# Nanobody substitutions against H/ACA ribonucleoprotein complex subunit 2

The target is H/ACA ribonucleoprotein complex subunit 2.

Target sequence: MGTEIVVNPKAYPLPDAQLTITILDLIQQAANYKQLKKSANEATKTLNRGISEFVVMAADIESLEILLHLPLLAEDKNVPYVFVPSKQALGRACGVTRSVIACSVTSIEGS

Starting nanobody, numbered sequentially along the chain: EVQLVESGGGVVQPGGSLRLSCAASGFAVSTYIMYWYRQAAGIERELIASILRRGSILYVDSVKGRFTISRDNSENTMYLQMNSLRAEDTGLYYCAALNPNPGVPLSDKRPYWGQGTLVTVSS

Predicted structure:
């Protein structure tokens, strides 16, 4: 029996560990600059307003389907998006004590 | 083929200045997420400065106000201007680029890295 990690195919793209670390580092920098929105609804708004630099989603949520409009909208708006494996790690990068299932790094300082 | 070549490292006294360059080929610097990492001996790489596709600029707190990241589209080069250098800024500085295009395969979303340029701040 191998040690392969089972990946939800709908959580695409899911980058390797090194890229995941880079993504989380960028999120933490954006949070320090208040250029981060920390929910799926707010991420949707940033995409529609044209101010999103990239969107990050957690792959380990129970119902991934609640996030799947974000890849489609991001593709329509030509905005990068990725999944990371842990909503708890995403929450820590966002600077909060709770899990975060989606966030958007913005091109303007957060209001 | 994407390539990044860092230059401009050297030995400088505390309080001094250096300007690092990251010459890019195979893509336009205005179209990628570009950033600088640094690595001191025995320590993991630290993301210190980023310039996002739409021009937002982010720094880690330890360099904010002292370092300035920029890019020059006509030279296809990213720069890191480092002022008021301190001994703790000593390390190997890497530039990196990430393709932001959502339509590319996962294999093409790996960060591209240069080979690094050494900065030594010592008296």
């Amino acid at each position: 029996m191998g040690t392969e990690i089972v990946v939800n195919p709908k959580a695409y793209p899911l980058p390797d560990a090194q890229l995941t670390i880079t993504i989380l580092d960028l999120i933490q920098q954006a949070a320090n600059y208040k250029q981060l929105k920390k929910s799926a609804n707010e991420a949707t708004k940033t995409l529609n307003r044209g101010i999103s630099e990239f969107v990050v989603m957690a792959a380990d949520i129970e119902s991934l389907e609640i996030l799947l409009h974000l890849p489609l909208l991001a593709e329509d708006k030509n905005v990068p998006y990725v999944f990371v494996p842990s909503k708890q790690a995403l929450g820590r990068a966002c600077g909060v004590t709770r899990s975060v299932i989606a966030c958007s790094v913005t091109s303007i300082e957060g209001s | 083929e994407v390539q990044l070549v860092e230059s401009g490292g050297g030995v400088v006294q505390p309080g001094g200045s250096l300007r690092l360059s990251c010459a890019a080929s195979g893509f336009a610097v205005s179209t990628y997420i570009m950033y600088w990492y640094r690595q001191a001996a025995g320590i993991e790489r630290e993301l210190i400065a980023s310039i996002l596709r739409r021009g937002s600029i982010l720094y880690v707190d330890s360099v904010k106000g002292r370092f300035t990241i920029s890019r020059d589209n006509s030279e296809n080069t990213m720069y890191l201007q480092m002022n008021s250098l301190r001994a703790e800024d000593t390390g190997l500085y890497y530039c990196a680029a990430l393709n932001p295009n959502p339509g590319v395969p996962l294999s093409d979303k790996r960060p591209y890295w240069g080979q690094g340029t050494l900065v030594t701040v010592s008296s």

All structures and binding effects described here are computed, not measured.

## Round 1: Ser56 to Lys

Changing the binder's Ser56 to Lys, in CDR2, reduces predicted binding. The serine hydrogen-bonds to target Gln35 and the backbone of target Ser107. Lysine is probably too long to replace those short links, though the variant cannot be placed reliably enough to confirm this. The starting design remains the reference, the best so far, on which the next variant is built.

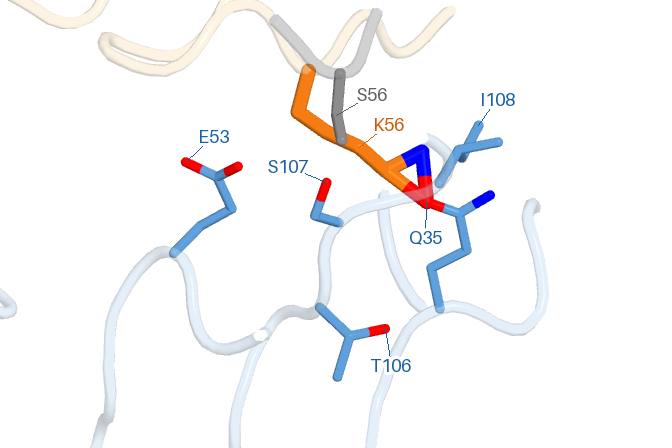
Ser56 to Lys, with the old side chain gray, the new one orange, and target residues including Gln35, Glu53 and Ser107 blue. Each close-up shows one of several predicted models, with close polar atoms joined by dashes; the text follows the consensus of the predictions, so the two can differ.

## Round 2: Pro100 to Ala

With Pro100 to Ala in CDR3, predicted binding is improved. Proline rests against target Pro80, whereas alanine only grazes target Pro80, Tyr81 and Val82. Elsewhere, binder Leu106 gains contact with target Tyr12, while hydrogen bonds to target Gln29 and Ser52 are lost. Removing the rigid proline ring may let the loop settle more comfortably. This variant becomes the reference.

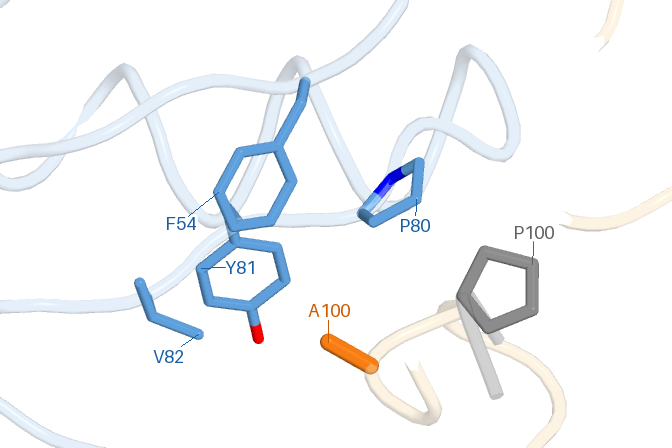
Pro100 to Ala beside target Pro80, Tyr81 and Val82.

## Round 3: Pro102 to Trp

The CDR3 variant Pro102 to Trp is predicted to bind more weakly. Proline lies against target Glu75, Asn78 and Val79; tryptophan instead meets target Phe54, Pro80, Tyr81 and Val82. Hydrogen bonds rearrange elsewhere, and binder Leu106 leaves target Tyr12. Accommodating the large ring may cost more than its new contacts return, and Pro102 stays.

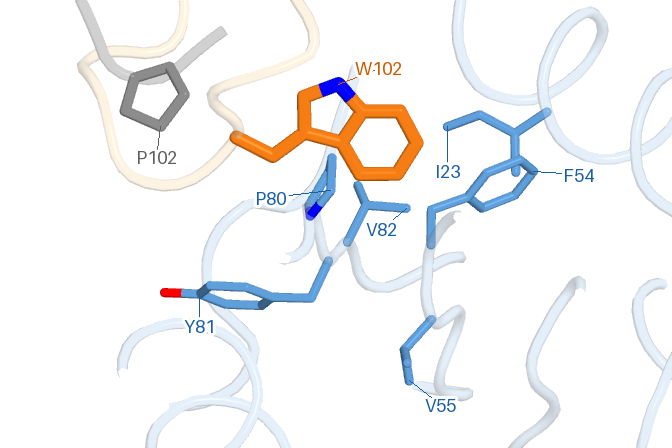
Pro102 to Trp near target Phe54, Pro80 and Val82, with the old binder superimposed on the new pose.

## Round 4: Ala100 to Leu

Ala100 to Leu leaves predicted binding essentially unchanged. Leucine sits against target Pro80 and Val82, which alanine only skims. There appears to be room for a medium-sized nonpolar side chain here, but no clear reward for filling it. The reference keeps alanine.

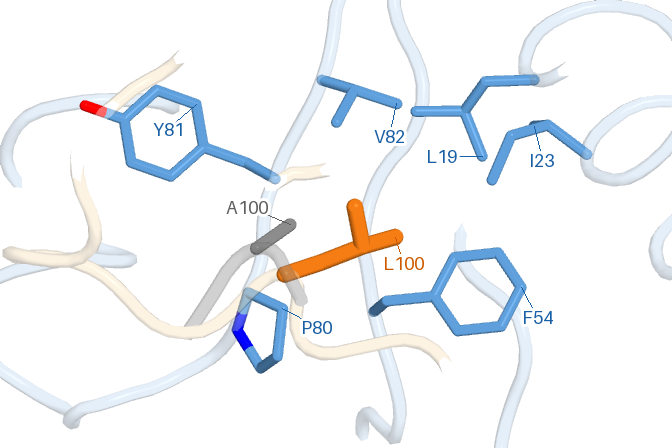
Ala100 to Leu beside target Phe54, Pro80 and Val82.

## Round 5: Tyr35 to Trp, Tyr59 to Trp, Ala100 to Arg

Combining Tyr35 to Trp in CDR1, Tyr59 to Trp in CDR2 and Ala100 to Arg in CDR3 greatly reduces predicted binding. In the reference, Tyr35 touches target Thr22, the Tyr59 backbone hydrogen-bonds to target Tyr33, and Ala100 lies near target Pro80. The variant has no dependable modelled arrangement. Added bulk or a charge near nonpolar surface could be responsible, but the substitutions cannot be judged separately. None is kept.

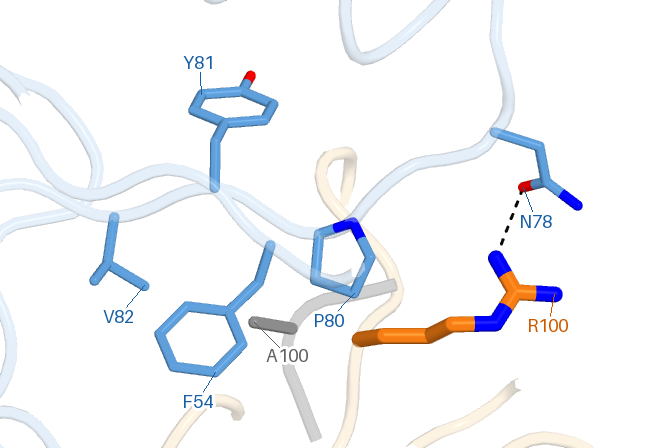
Ala100 to Arg with target Phe54, Pro80 and Tyr81.

## Round 6: Ala100 to Pro, Pro102 to Ala, Pro111 to Val

Predicted binding is reduced when CDR3 takes Ala100 to Pro, Pro102 to Ala and Pro111 to Val together. Pro100 only brushes target Pro80, Ala102 keeps target Asn78 but loses Glu75 and Val79, and Val111 preserves the contact with target Leu19. Contacts with target Tyr12 and Pro13 also disappear. Undoing round 2 is a plausible cause, though this round does not isolate it. The reference stands.

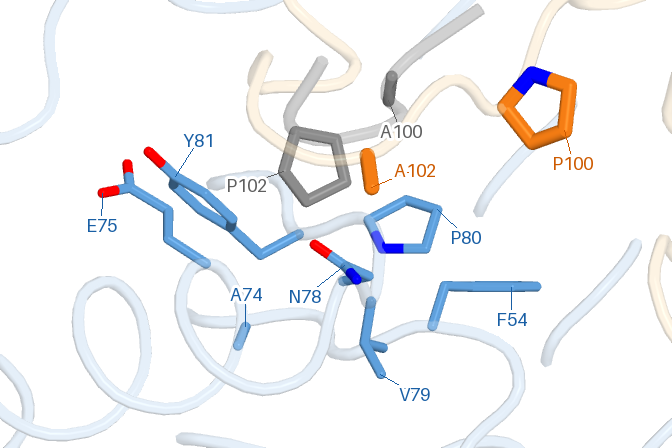
Pro102 to Ala and Ala100 to Pro near target Glu75, Asn78 and Pro80.

## Round 7: Pro102 to Ala

On its own, Pro102 to Ala leaves predicted binding about the same. Alanine again retains only target Asn78, and the contacts with target Tyr12 and Pro13 again vanish. Those losses therefore seem tolerable, which points to the other substitutions, or their combination, in round 6. Alanine is not adopted.

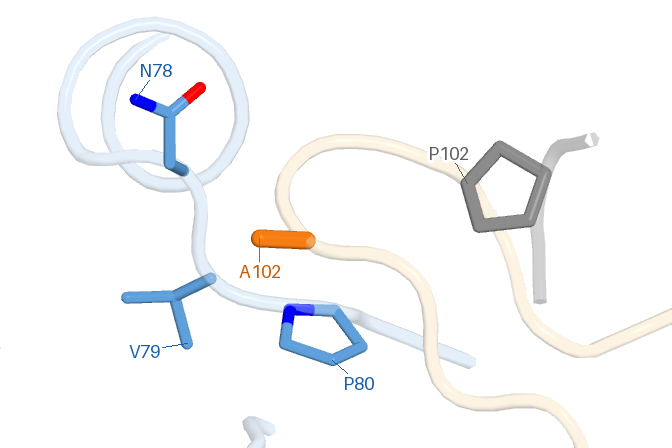
Pro102 to Ala beside target Asn78, Val79 and Pro80, with the old binder superimposed on the new pose.

## Round 8: Pro102 to Ser

Pro102 to Ser makes no appreciable difference to predicted binding. Serine sits loosely by target Asn78, Val79 and Pro80, while binder Pro105 and Leu106 find target Tyr81 and Pro80, respectively. Position 102 apparently accepts small residues, polar or not, more readily than tryptophan. The reference retains proline.

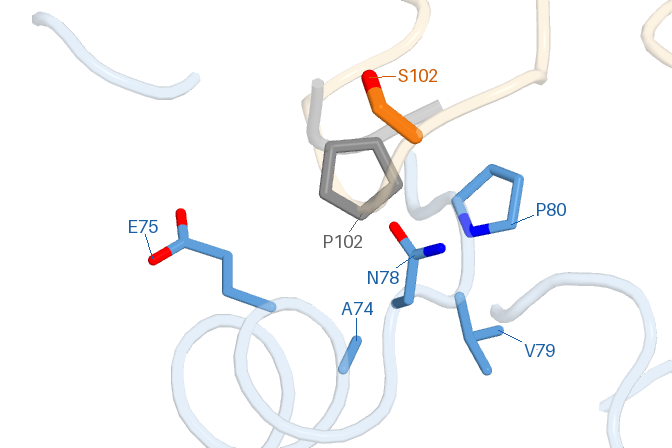
Pro102 to Ser near target Glu75, Asn78 and Val79.

## Round 9: Ile33 to Arg

With Ile33 to Arg in CDR1, the nanobody is predicted to bind far more weakly. Isoleucine nestles against target Glu53 and Phe54; with arginine, the binder has no trustworthy placement. A nearby glutamate might suggest a salt bridge, but the result fits a site that needs compact, nonpolar packing against the aromatic ring. Ile33 stays.

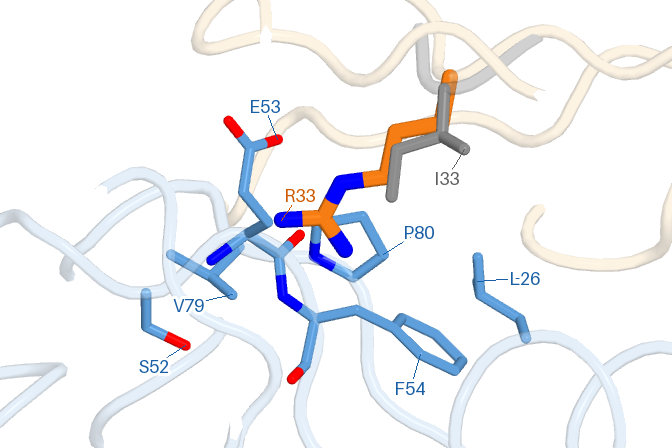
Ile33 to Arg near target Leu26, Glu53 and Phe54, with the variant superimposed on the earlier design's pose.

## Round 10: Tyr59 to Glu

Predicted binding is effectively unchanged by Tyr59 to Glu in CDR2. The backbone hydrogen bond to target Tyr33 survives, and glutamate adds packing and another hydrogen bond to that residue. The cost of drawing a charged group out of water may offset those gains. The substitution is not carried forward.

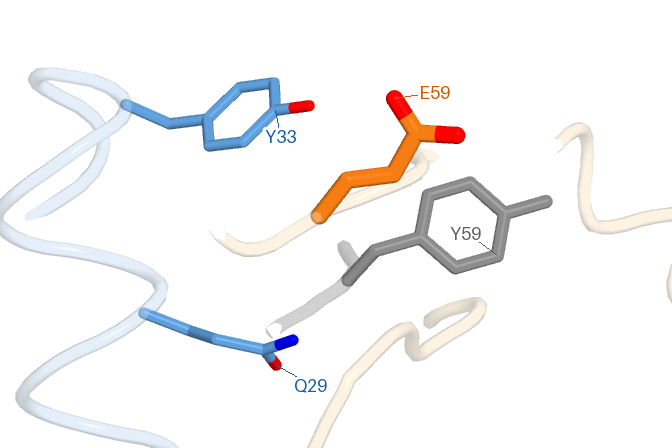
Tyr59 to Glu beside target Gln29 and Tyr33.

## Round 11: Arg110 to Val

Changing Arg110 to Val in CDR3 reduces predicted binding. Arginine makes only glancing contact with target Leu19, and valine has no consistent partner on the target. These contacts do not explain the result; an effect on loop shape or overall charge is possible. Arg110 remains.

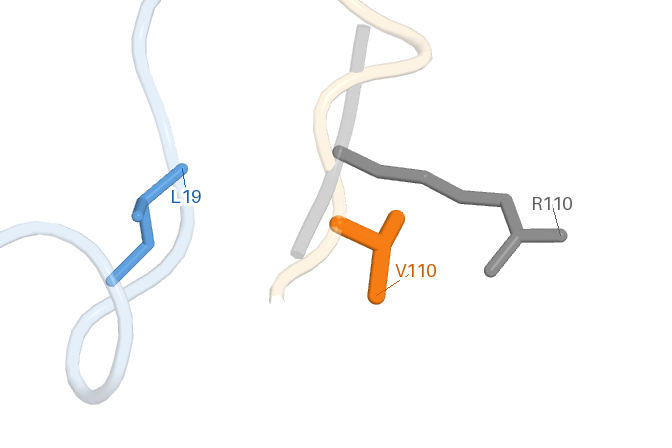
Arg110 to Val with target Leu19.

## Round 12: Leu58 to Phe

The CDR2 variant Leu58 to Phe is predicted to bind far more tightly. Leucine contacts Gln29, Ala30 and Tyr33 on a target helix. Phenylalanine keeps these and extends to target Leu26, Gln35 and Val105, while binder Ser56 gains hydrogen bonds to target Glu53. The broad ring probably fills a hollow between helix and strand that leucine only partly occupies. This design, carrying Ala100 and Phe58, becomes the reference.

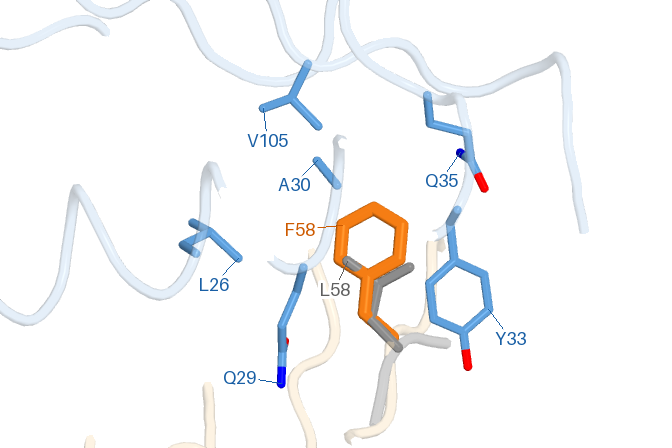
Leu58 to Phe among target Leu26, Gln29, Tyr33 and Val105.

## Round 13: Phe58 to Asn

Phe58 to Asn sharply reduces predicted binding. The ring spanning target Leu26, Tyr33 and Val105 is gone, and the modelled complex becomes uncertain. A small polar amide presumably cannot cover this largely nonpolar surface, which fits the order of phenylalanine, then leucine, then asparagine. Phe58 is retained.

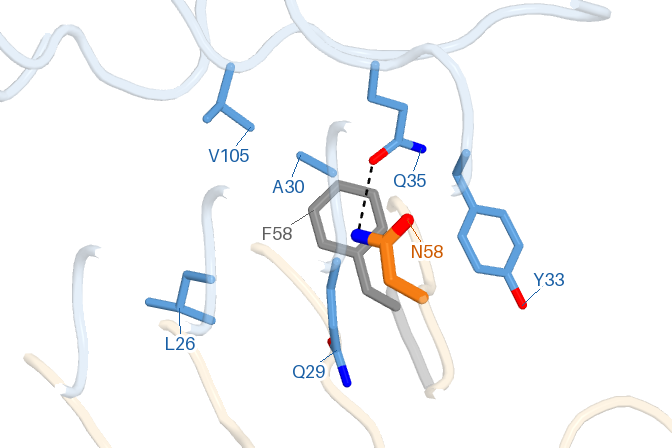
Phe58 to Asn among target Leu26, Ala30, Tyr33 and Val105.

## Round 14: Tyr35 to Leu, Leu52 to Phe, Pro111 to Leu

Together, Tyr35 to Leu in CDR1, Leu52 to Phe in CDR2 and Pro111 to Leu in CDR3 improve predicted binding. Position 35 shifts from target Thr22 to Leu26. Phe52 keeps target Glu53 and Val105 and adds Leu26 and Phe54, while Leu111 keeps target Leu19 and adds Thr22.

A more continuous hydrophobic patch may outweigh the loss of binder Ser56's hydrogen bond to target Gln35 and binder Leu98's packing against target Leu19. No single substitution can be credited, and all three enter the reference.

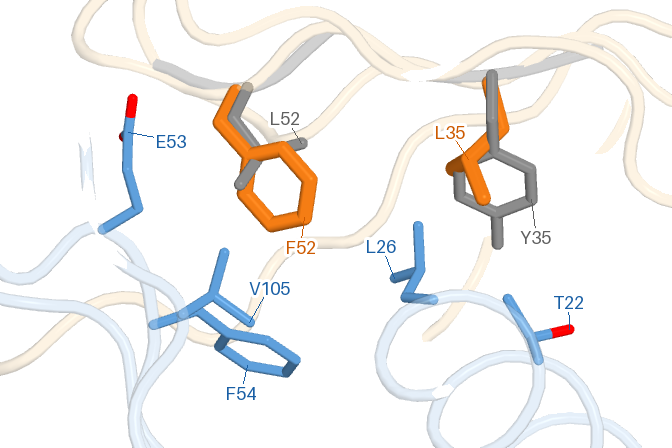
Leu52 to Phe and Tyr35 to Leu near target Thr22, Leu26, Phe54 and Val105.

## Round 15: Leu98 to Ile

With Leu98 to Ile in CDR3, predicted binding is about the same. Leucine lightly touches target Leu19, Leu26 and Phe54, whereas isoleucine sits more firmly against target Leu19 and Thr22. The two isomers seem to serve this nonpolar surface equally well, so the reference keeps Leu98.

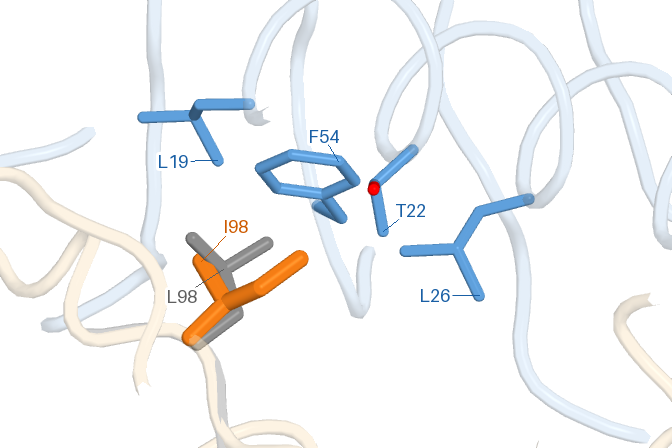
Leu98 to Ile beside target Leu19, Thr22, Leu26 and Phe54.

## Round 16: Ala100 to Trp

Ala100 to Trp gives a design predicted to bind much more weakly. In the current reference, alanine forms a backbone-to-backbone hydrogen bond with target Tyr81. Tryptophan instead presses against target Pro13, Pro15, Leu19 and Val82. Elsewhere, binder Tyr37 and Ser50 lose their hydrogen bonds to target Asp25 and Gln29, respectively, suggesting that the bulky ring shifts the binder on the helix. Ala100 stays.

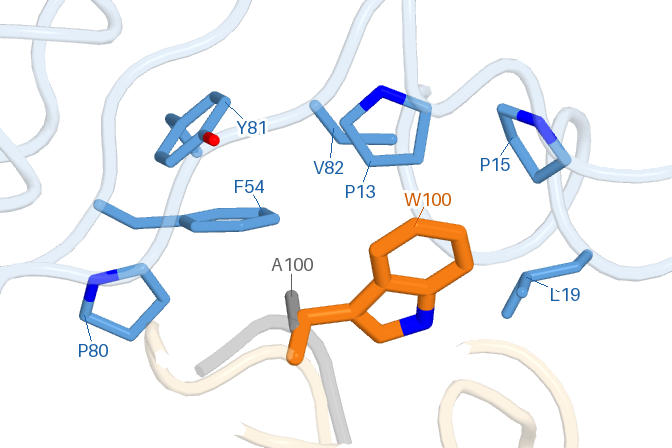
Ala100 to Trp near target Pro13, Leu19, Tyr81 and Val82.

## Round 17: Leu35 to Val

Leu35 to Val in CDR1 leaves predicted binding essentially unchanged. The shorter valine scarcely reaches target Leu26, against which leucine rests, while binder Ile33 gains contact with target Pro80. Close packing from position 35 seems dispensable in this setting, and the reference stands.

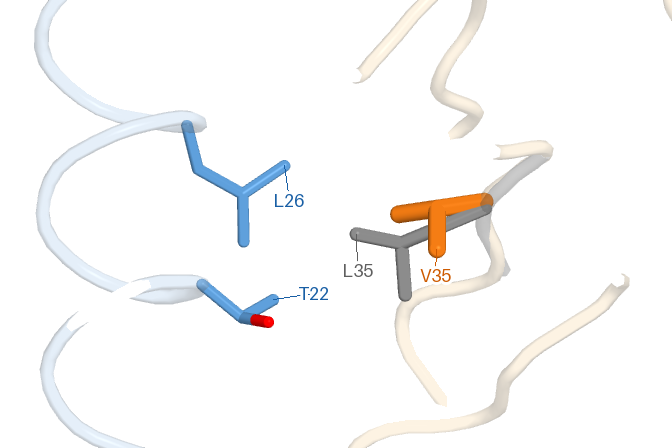
Leu35 to Val beside target Thr22 and Leu26.

## The resulting design

The best design overall is the reference from round 14, predicted to bind far more tightly than the start, with a confidently modelled interface. It carries Tyr35 to Leu, Leu52 to Phe, Leu58 to Phe, Pro100 to Ala and Pro111 to Leu.

Final sequence: EVQLVESGGGVVQPGGSLRLSCAASGFAVSTYIMLWYRQAAGIERELIASIFRRGSIFYVDSVKGRFTISRDNSENTMYLQMNSLRAEDTGLYYCAALNANPGVPLSDKRLYWGQGTLVTVSS

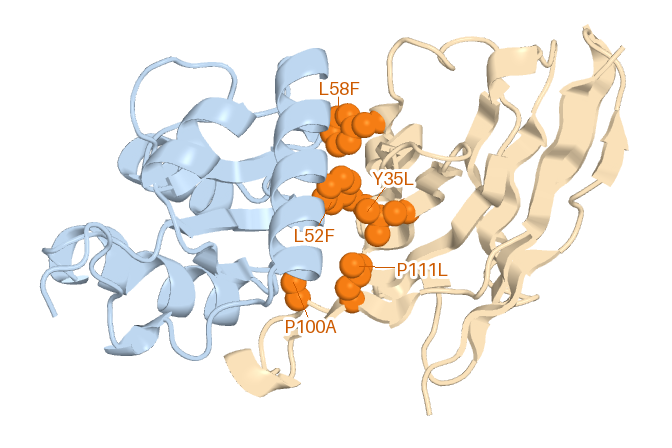
The final complex, with the target pale blue, the binder pale orange, and side chains that differ from the start as orange spheres.

## What this target wants from a binder

The predictions favor hydrophobic coverage around target Leu26, Ala30, Phe54 and Val105. Phenylalanine at binder position 58 has the clearest support, and nonpolar Ile33 is worth keeping. Phe52, Leu35 and Leu111 are favored as a group, with valine also tolerated at 35.

Around this patch, the models retain hydrogen bonds from binder Tyr37 to target Thr22 and Asp25, from binder Ser50 to target Gln29, and from binder Ser56 and the neighboring backbone to target Glu53. In CDR3, they favor alanine or leucine at 100, a small residue at 102, and arginine over valine at 110.

The predictions argue against arginine at 33, lysine at 56, asparagine at 58, proline at 100, and tryptophan at 100 or 102. Extra bulk appears to help where it fills available space while leaving the rest of the interface largely in place.